User: A lone phenylalanine sits among leucines and valines at this site on HtpG, a molecular chaperone from Cytophagales. How do mutations in a 68-residue minibinder fare against it?

Target sequence: MKEIFNKAINNKTYTVEVEGLSPEELPVTITMEEFMRRMKEMAATGGGGMGFYGSLPDAYKVAINGNHPAVDKVLKAATEEEKIKIAKQSFDLALLSQGLLTGKDLTAFVKRSVELL

Starting binder: NNPPGSPASLVEAARDERELRRLKRRFIEVGIEALSHPTPRTRRQFAEVRRELLEVLARREAREAAAQ

A model of the two together, with the target as the first chain:
Amino acid sequence: MKEIFNKAINNKTYTVEVEGLSPEELPVTITMEEFMRRMKEMAATGGGGMGFYGSLPDAYKVAINGNHPAVDKVLKAATEEEKIKIAKQSFDLALLSQGLLTGKDLTAFVKRSVELL
Amino acid sequence: NNPPGSPASLVEAARDERELRRLKRRFIEVGIEALSHPTPRTRRQFAEVRRELLEVLARREAREAAAQ
């Protein structure tokens, strides 16, 4: 499961974990790592004296709900290519729901979402 | 075409912004449903919302380009 999502995301700033949440919860959720969030906030508001801290990449935790029907479709897909496609689409919807897709990135995602059809 | 900054252009922009928020929310809902239960019906619902969302995004981009 994690391997498929890691391939779909193809971005090491996201750490993937599989959790057994209620089927009523979202299929994928994204939260910023607390340490990185605090460092980025300090760099943005604290005067930015440490270029190292200001250049730190965003670090996110991606929680995959193993009990969600959409995630079950990833498991049941016939090919690795189809598994990766479904996983990427669910991750992109999570980005949108967390407010992480704006401007040109939003348009690009909406255009590539034709793959669900 | 309404001139940028005119009262009519501001009304259009406000309407599009409201529709963008509504369509984003619905796009997520319908998208999750289509992933969970990929049927001709859920795919048609998704395609319709996607098309509407792209139309609103195109109008916003055109308005922004005209204001440059």

Expert: The structures and binding outcomes here are all computed estimates, and none has been measured. That phenylalanine, the target's Phe109, lies in a helical patch with Leu93, Leu96, Val110 and Leu116, against which the binder lays two helices. Each round mutates the binder and compares it with the current lead, initially the starting design.

User: What about Glu61 to Asp? This second-helix glutamate hydrogen bonds to the target's Thr107.

Expert: Predicted binding is essentially unchanged, so the starting design stays. Aspartate makes the same bond, which suggests that either length of acid serves.

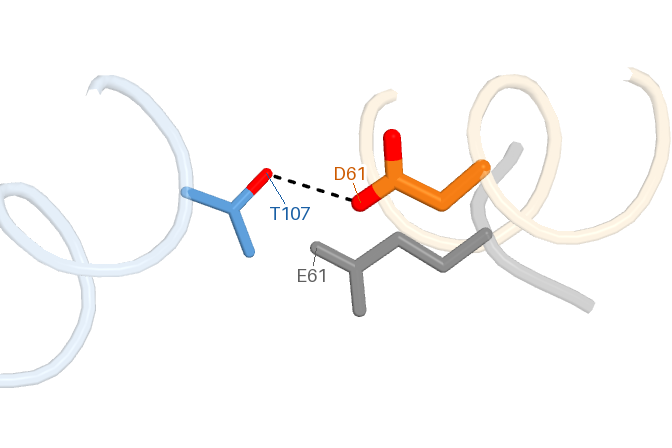
Glu61 to Asp beside target Thr107, with the old side chain gray, the new one orange and target residues blue. Throughout, dashed lines are the polar contacts of just the one model drawn; only those that persist from model to model count as bonds in the text.

User: And Arg50 to Trp with Leu53 to Ala? The arginine hydrogen bonds to the target's Ser113 and the backbone of Val110 and Lys111, while the leucine rests against Val110.

Expert: The pair brings a large predicted loss and cannot be placed reliably on the target. Tryptophan probably cannot reproduce arginine's bonds, and alanine offers less nonpolar surface, but their effects cannot be separated.

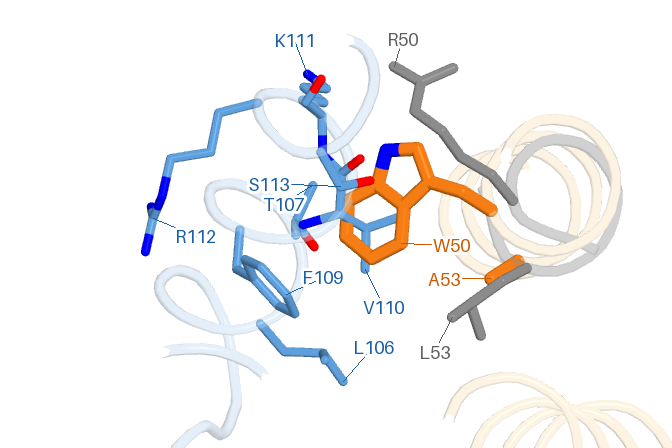
Arg50 to Trp and Leu53 to Ala, laid onto the earlier design's pose near target Val110, Lys111 and Ser113.

User: In the first helix, Gly31 only grazes the target's Leu93. What does Gly31 to Tyr do?

Expert: It gives a predicted gain and becomes the current lead. The ring meets the target's Leu93, Phe109 and Leu117, and the tyrosine hydrogen bonds to Gln89 and the Ser113 backbone. It likely fills space that glycine leaves empty, with a hydroxyl suited to the polar groups nearby.

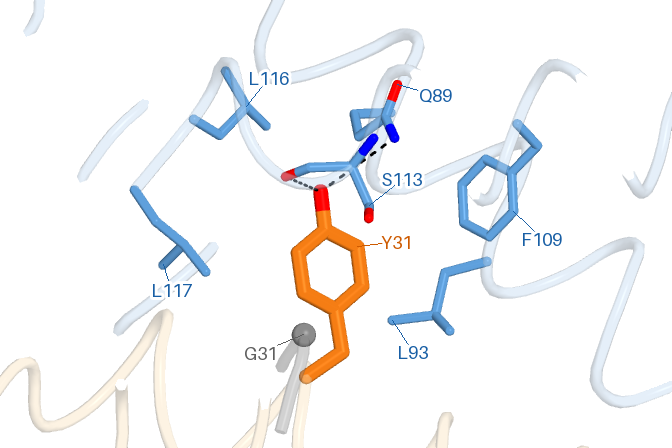
Gly31 to Tyr among target Gln89, Leu93, Phe109, Ser113 and Leu117.

User: How about Ile28 to His, where isoleucine touches the target's Leu93, Leu96 and Ser97?

Expert: A predicted gain follows, and His28 is carried forward. It keeps Leu93 and Ser97 but leaves Leu96, while binder Leu35 picks up target Ala70. These contacts do not clearly explain the improvement.

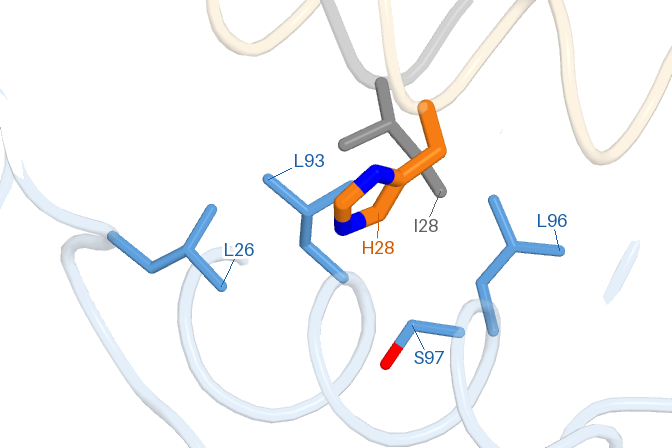
Ile28 to His near target Leu93, Leu96 and Ser97.

User: Binder Ile32 lies against the target's Leu26, Pro27 and Leu93. What happens with Ile32 to Arg?

Expert: The result is a predicted loss, so Ile32 stays. Arginine retains only Leu26, and binder Ser36 and Arg43 lose their hydrogen bonds to target His68 and Leu117. In this setting, it seems to give up packing without compensation.

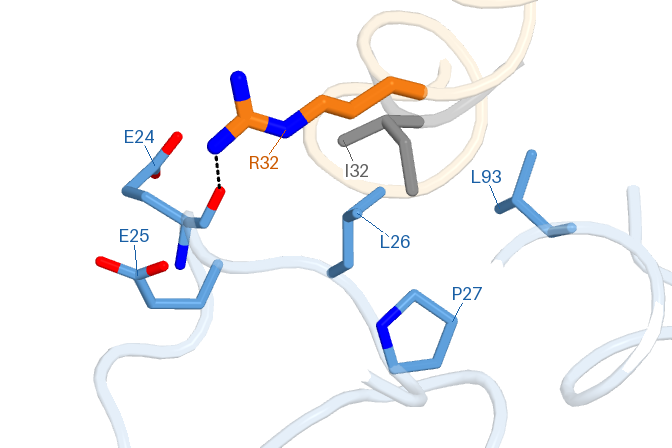
Ile32 to Arg near target Leu26, Pro27 and Leu93.

User: What about Lys24 to Ser together with Glu61 to Asp? The lysine touches the target's Leu96 and Leu106, and the glutamate bonds to Thr107.

Expert: Both join the current lead on a predicted gain. The shorter side chains hardly reach those partners, but binder Arg60 now bonds to the backbone of target Gly103, and binder Leu57 meets Val110. Removing a charge from beside the leucines may help, although Ser24 is not tested alone.

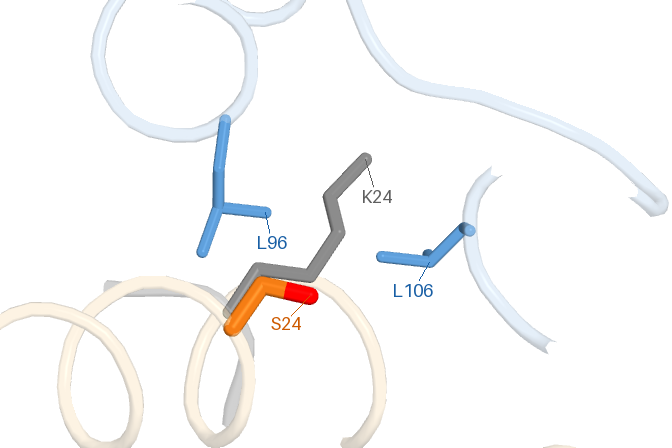
Lys24 to Ser beside target Leu96 and Leu106.

User: And His28 to Val with Glu29 to Val? The histidine contacts the target's Leu93 and Ser97, while the glutamate has no consistent partner.

Expert: This combination is a predicted loss and is dropped. Val28 adds target Leu96, Val29 finds no lasting contact, and binder Ser36 loses its bond to target His68. Either mutation could be responsible.

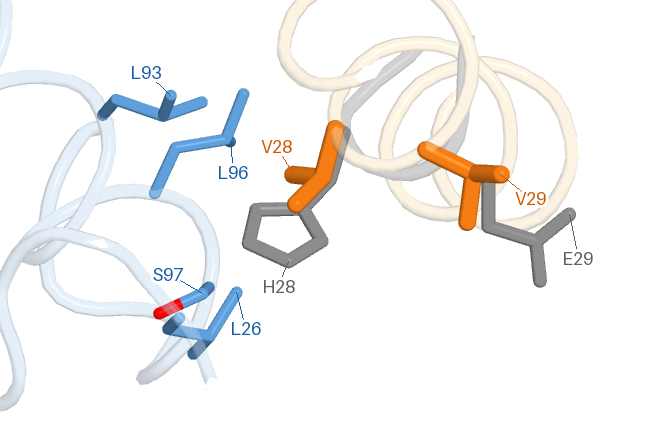
His28 to Val and Glu29 to Val, with target Leu26, Leu93, Leu96 and Ser97.

User: What if His28 to Val comes alone, replacing that same contact with target Leu93 and Ser97?

Expert: It too shows a predicted loss, so histidine remains. Valine again reaches Leu96, but binder Leu57 slips off target Val110. A small shift of the whole binder may outweigh the added contact.

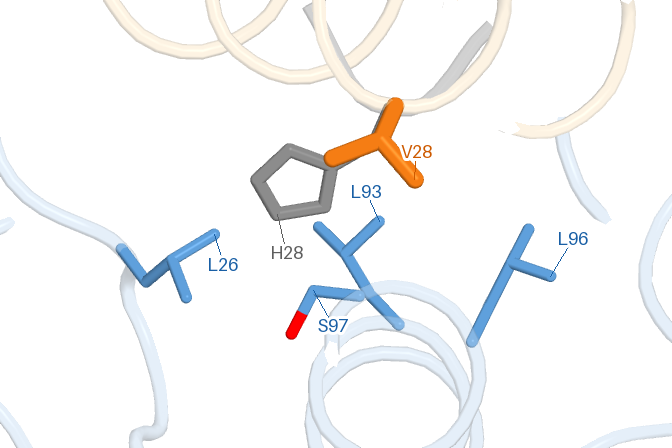
His28 to Val near target Leu93, Leu96 and Ser97.

User: Consider Tyr31 to His with Leu57 to Lys. The tyrosine bonds to target Gln89 and Ser113 amid the nonpolar patch, and the leucine touches target Leu106, Thr107 and Val110.

Expert: The predicted loss is large. His31 keeps Leu93, Phe109 and Ser113 but loses the hydrogen bonds, along with target Leu116 and Leu117. Lys57 bonds to target Gly103 and Thr107 but leaves Val110. Reduced nonpolar coverage at either position could explain it.

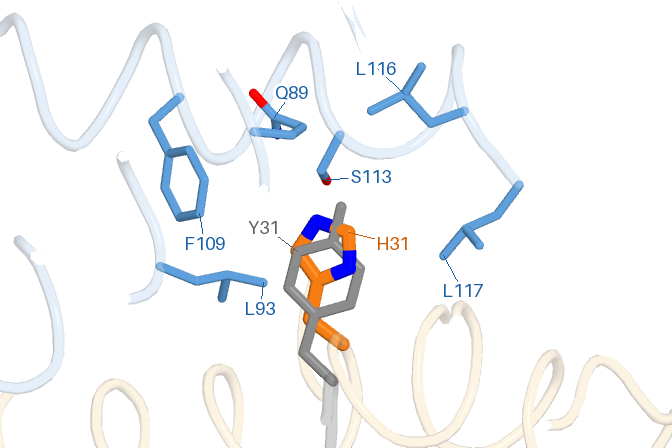
Tyr31 to His among target Gln89, Leu93, Phe109, Ser113, Leu116 and Leu117.

User: How does Leu35 to Ile with Arg50 to Glu fare? The leucine meets target Ala70, Leu116 and Leu117, and the arginine bonds to target Val110, Lys111 and Ser113.

Expert: It comes out as a predicted loss. Ile35 leaves Leu116 and reaches target His68 and Pro69, while Glu50 touches only target Val114. A carboxylate cannot donate hydrogen bonds to backbone carbonyls, a plausible cost, though Ile35 may contribute.

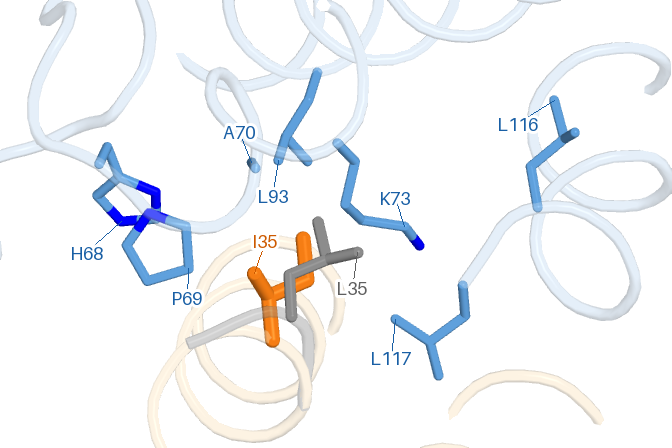
Leu35 to Ile near target His68, Pro69, Ala70, Leu116 and Leu117.

User: What about His28 to Val combined with Ile32 to Arg? The histidine touches target Leu93 and Ser97, and the isoleucine touches target Pro27 and Leu93.

Expert: Together they yield a predicted gain and become the current lead, although each alone was a loss in an earlier round. Val28 covers Leu93, Leu96 and Ser97, and Arg32 lies along target Glu25 and Leu26. Binder Ser36 now bonds to the backbone of target Pro23, and binder His37 meets Glu24. Perhaps valine holds the nonpolar patch while arginine draws the helix end toward this acidic loop.

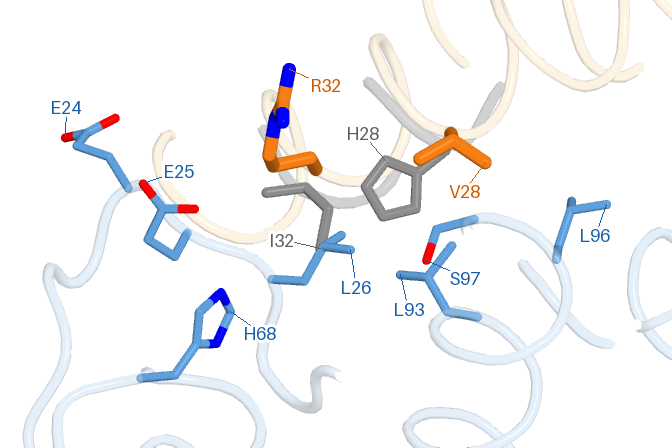
His28 to Val and Ile32 to Arg, with target Glu25, Leu26, Leu93, Leu96 and Ser97.

User: Binder His37, in a loop, hydrogen bonds to target Glu24, and Arg50 still bonds to target Val110, Lys111 and Ser113. What of His37 to Arg with Arg50 to Ile?

Expert: A large predicted loss results. Arg37 finds no stable partner despite the nearby acids. Ile50 touches target Ser113, Val114 and Leu117 but makes no hydrogen bonds, so lost polar contacts at either position may be the cause.

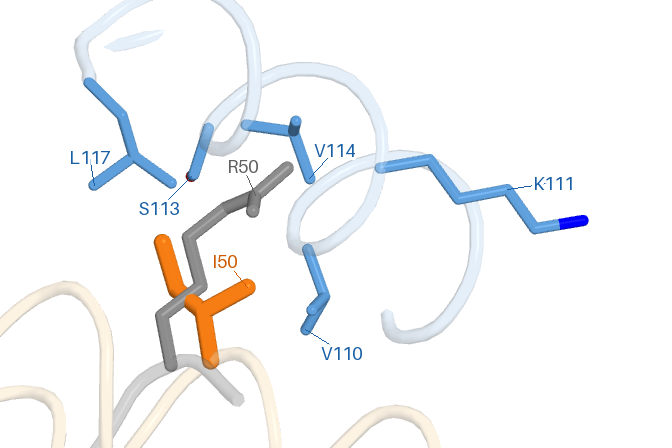
Arg50 to Ile near target Val110, Lys111, Ser113, Val114 and Leu117.

User: And Ser36 to Thr with Arg50 to Ile? The serine bonds to target Pro23, and the arginine has the same partners as before.

Expert: That is also a predicted loss, though a smaller one. Thr36 trades the Pro23 bond for contact with target Glu24, and Ile50 again offers only packing, which probably cannot replace arginine's bonds.

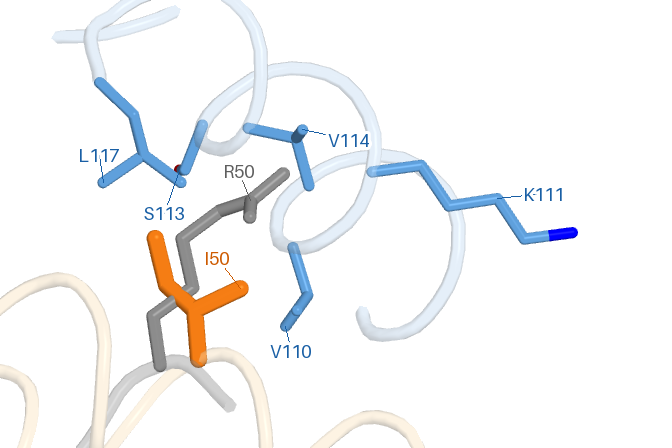
Arg50 to Ile beside target Ser113, Val114 and Leu117.

User: What does Arg50 to Ile do by itself, where arginine bonds to target Val110, Lys111 and Ser113?

Expert: Alone, it causes a large predicted loss. Those bonds vanish, binder Phe27 leaves Val110 and Ser113, and binder Tyr31 loses its Ser113 bond. Arginine therefore seems to position both binder helices. Thr36 apparently softens the loss, for reasons the contacts leave unclear.

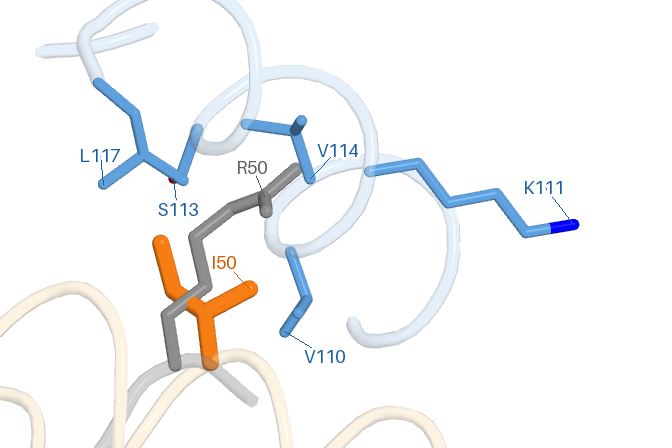
Arg50 to Ile with target Val110, Lys111, Ser113 and Val114.

User: How about Ala34 to Leu with His37 to Arg? The alanine touches target Leu117, and the histidine bonds to target Glu24.

Expert: The models give a predicted loss. Leu34 gains no new partner, Arg37 again fails to hold Glu24, and binder Ser36 lets go of target Pro23. A weaker hold on that loop is a possible reason, though neither mutation is isolated.

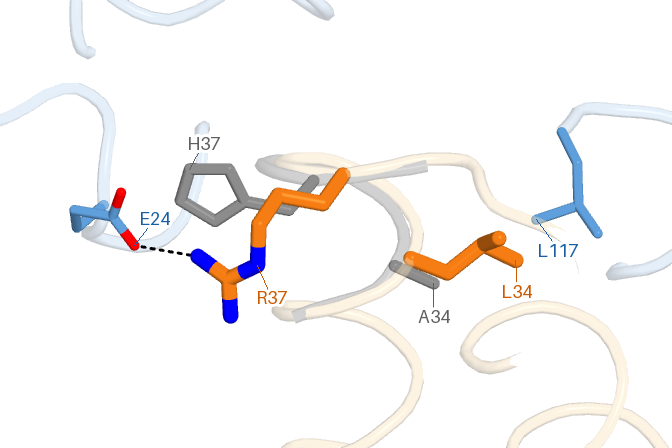
Ala34 to Leu and His37 to Arg, with target Leu117 and Glu24.

User: And Val28 to Asn with Leu35 to Phe? The valine covers target Leu93, Leu96 and Ser97, and the leucine meets target Pro27, Leu116 and Leu117.

Expert: Here the predicted loss is large. Asn28 only skims valine's partners, and Phe35 leaves Pro27 and Leu116 for target Ala70 and Lys73. Binder Tyr31 also loses its bond to target Ser113. An amide may suit the leucines poorly, and the ring may be too bulky.

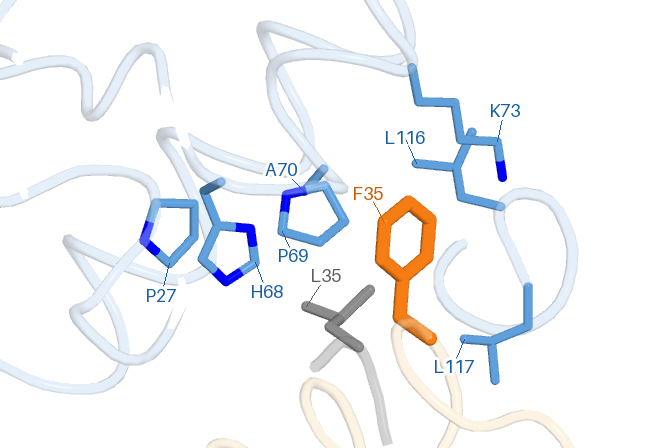
Leu35 to Phe near target Pro27, Ala70, Lys73, Leu116 and Leu117.

User: What about Arg32 to Glu with Leu57 to Asp? The arginine lies along target Glu25 and Leu26, and the leucine touches target Leu106 and Val110.

Expert: They produce a large predicted loss. Glu32 bonds to target His68 and Asp57 to target Thr107, but binder Ser36 and His37 lose their bonds to the acidic loop. Charge repulsion there and lost packing at position 57 are both plausible causes.

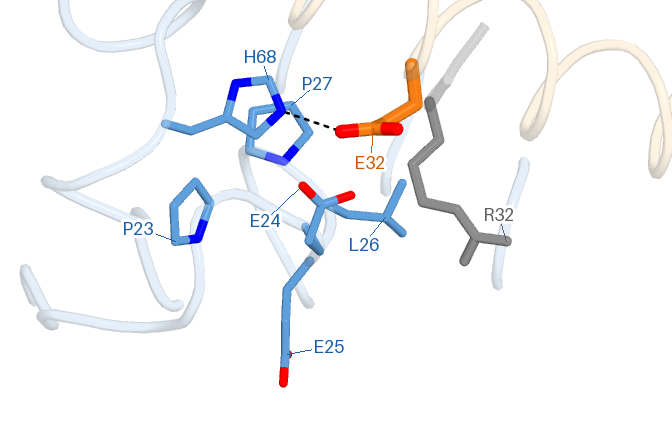
Arg32 to Glu near target Glu24, Glu25, Leu26 and His68.

User: Which design comes out best overall?

Expert: The one carrying Lys24 to Ser, Ile28 to Val, Gly31 to Tyr, Ile32 to Arg and Glu61 to Asp. It shows a large predicted gain over the start, with a confidently modelled interface.

Final binder: NNPPGSPASLVEAARDERELRRLSRRFVEVYREALSHPTPRTRRQFAEVRRELLEVLARRDAREAAAQ

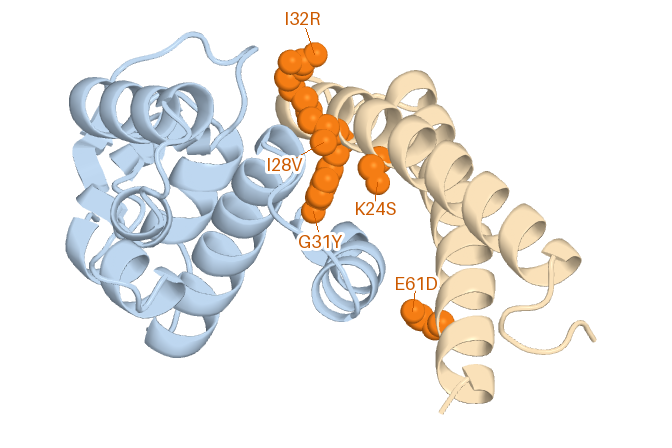
The whole final complex, with the target pale blue, the binder pale orange and side chains that differ from the start as orange spheres.

User: So what does this target want from a binder?

Expert: The predictions favor tyrosine at binder position 31, filling the space beside target Leu93 and Phe109, and arginine at 50, bonding to Ser113 and the nearby backbone. Around them, binder Phe27, Leu35, Phe46, Leu53, Leu54 and Leu57 supply nonpolar coverage. Binder Val28 and Arg32 are favored as a pair, with Ser36 and His37 bonding to the target loop at Pro23 and Glu24. At the other end, the preferred design has a small serine at 24, with binder Arg60 and Asp61 bonding to target Thr107.

The clearest thing to avoid is trading Arg50 for a side chain that only packs. Charge at 57, an acid at 32, asparagine at 28, replacements for Leu35 and arginine at 37 also look unfavorable, though those appear only in paired mutations.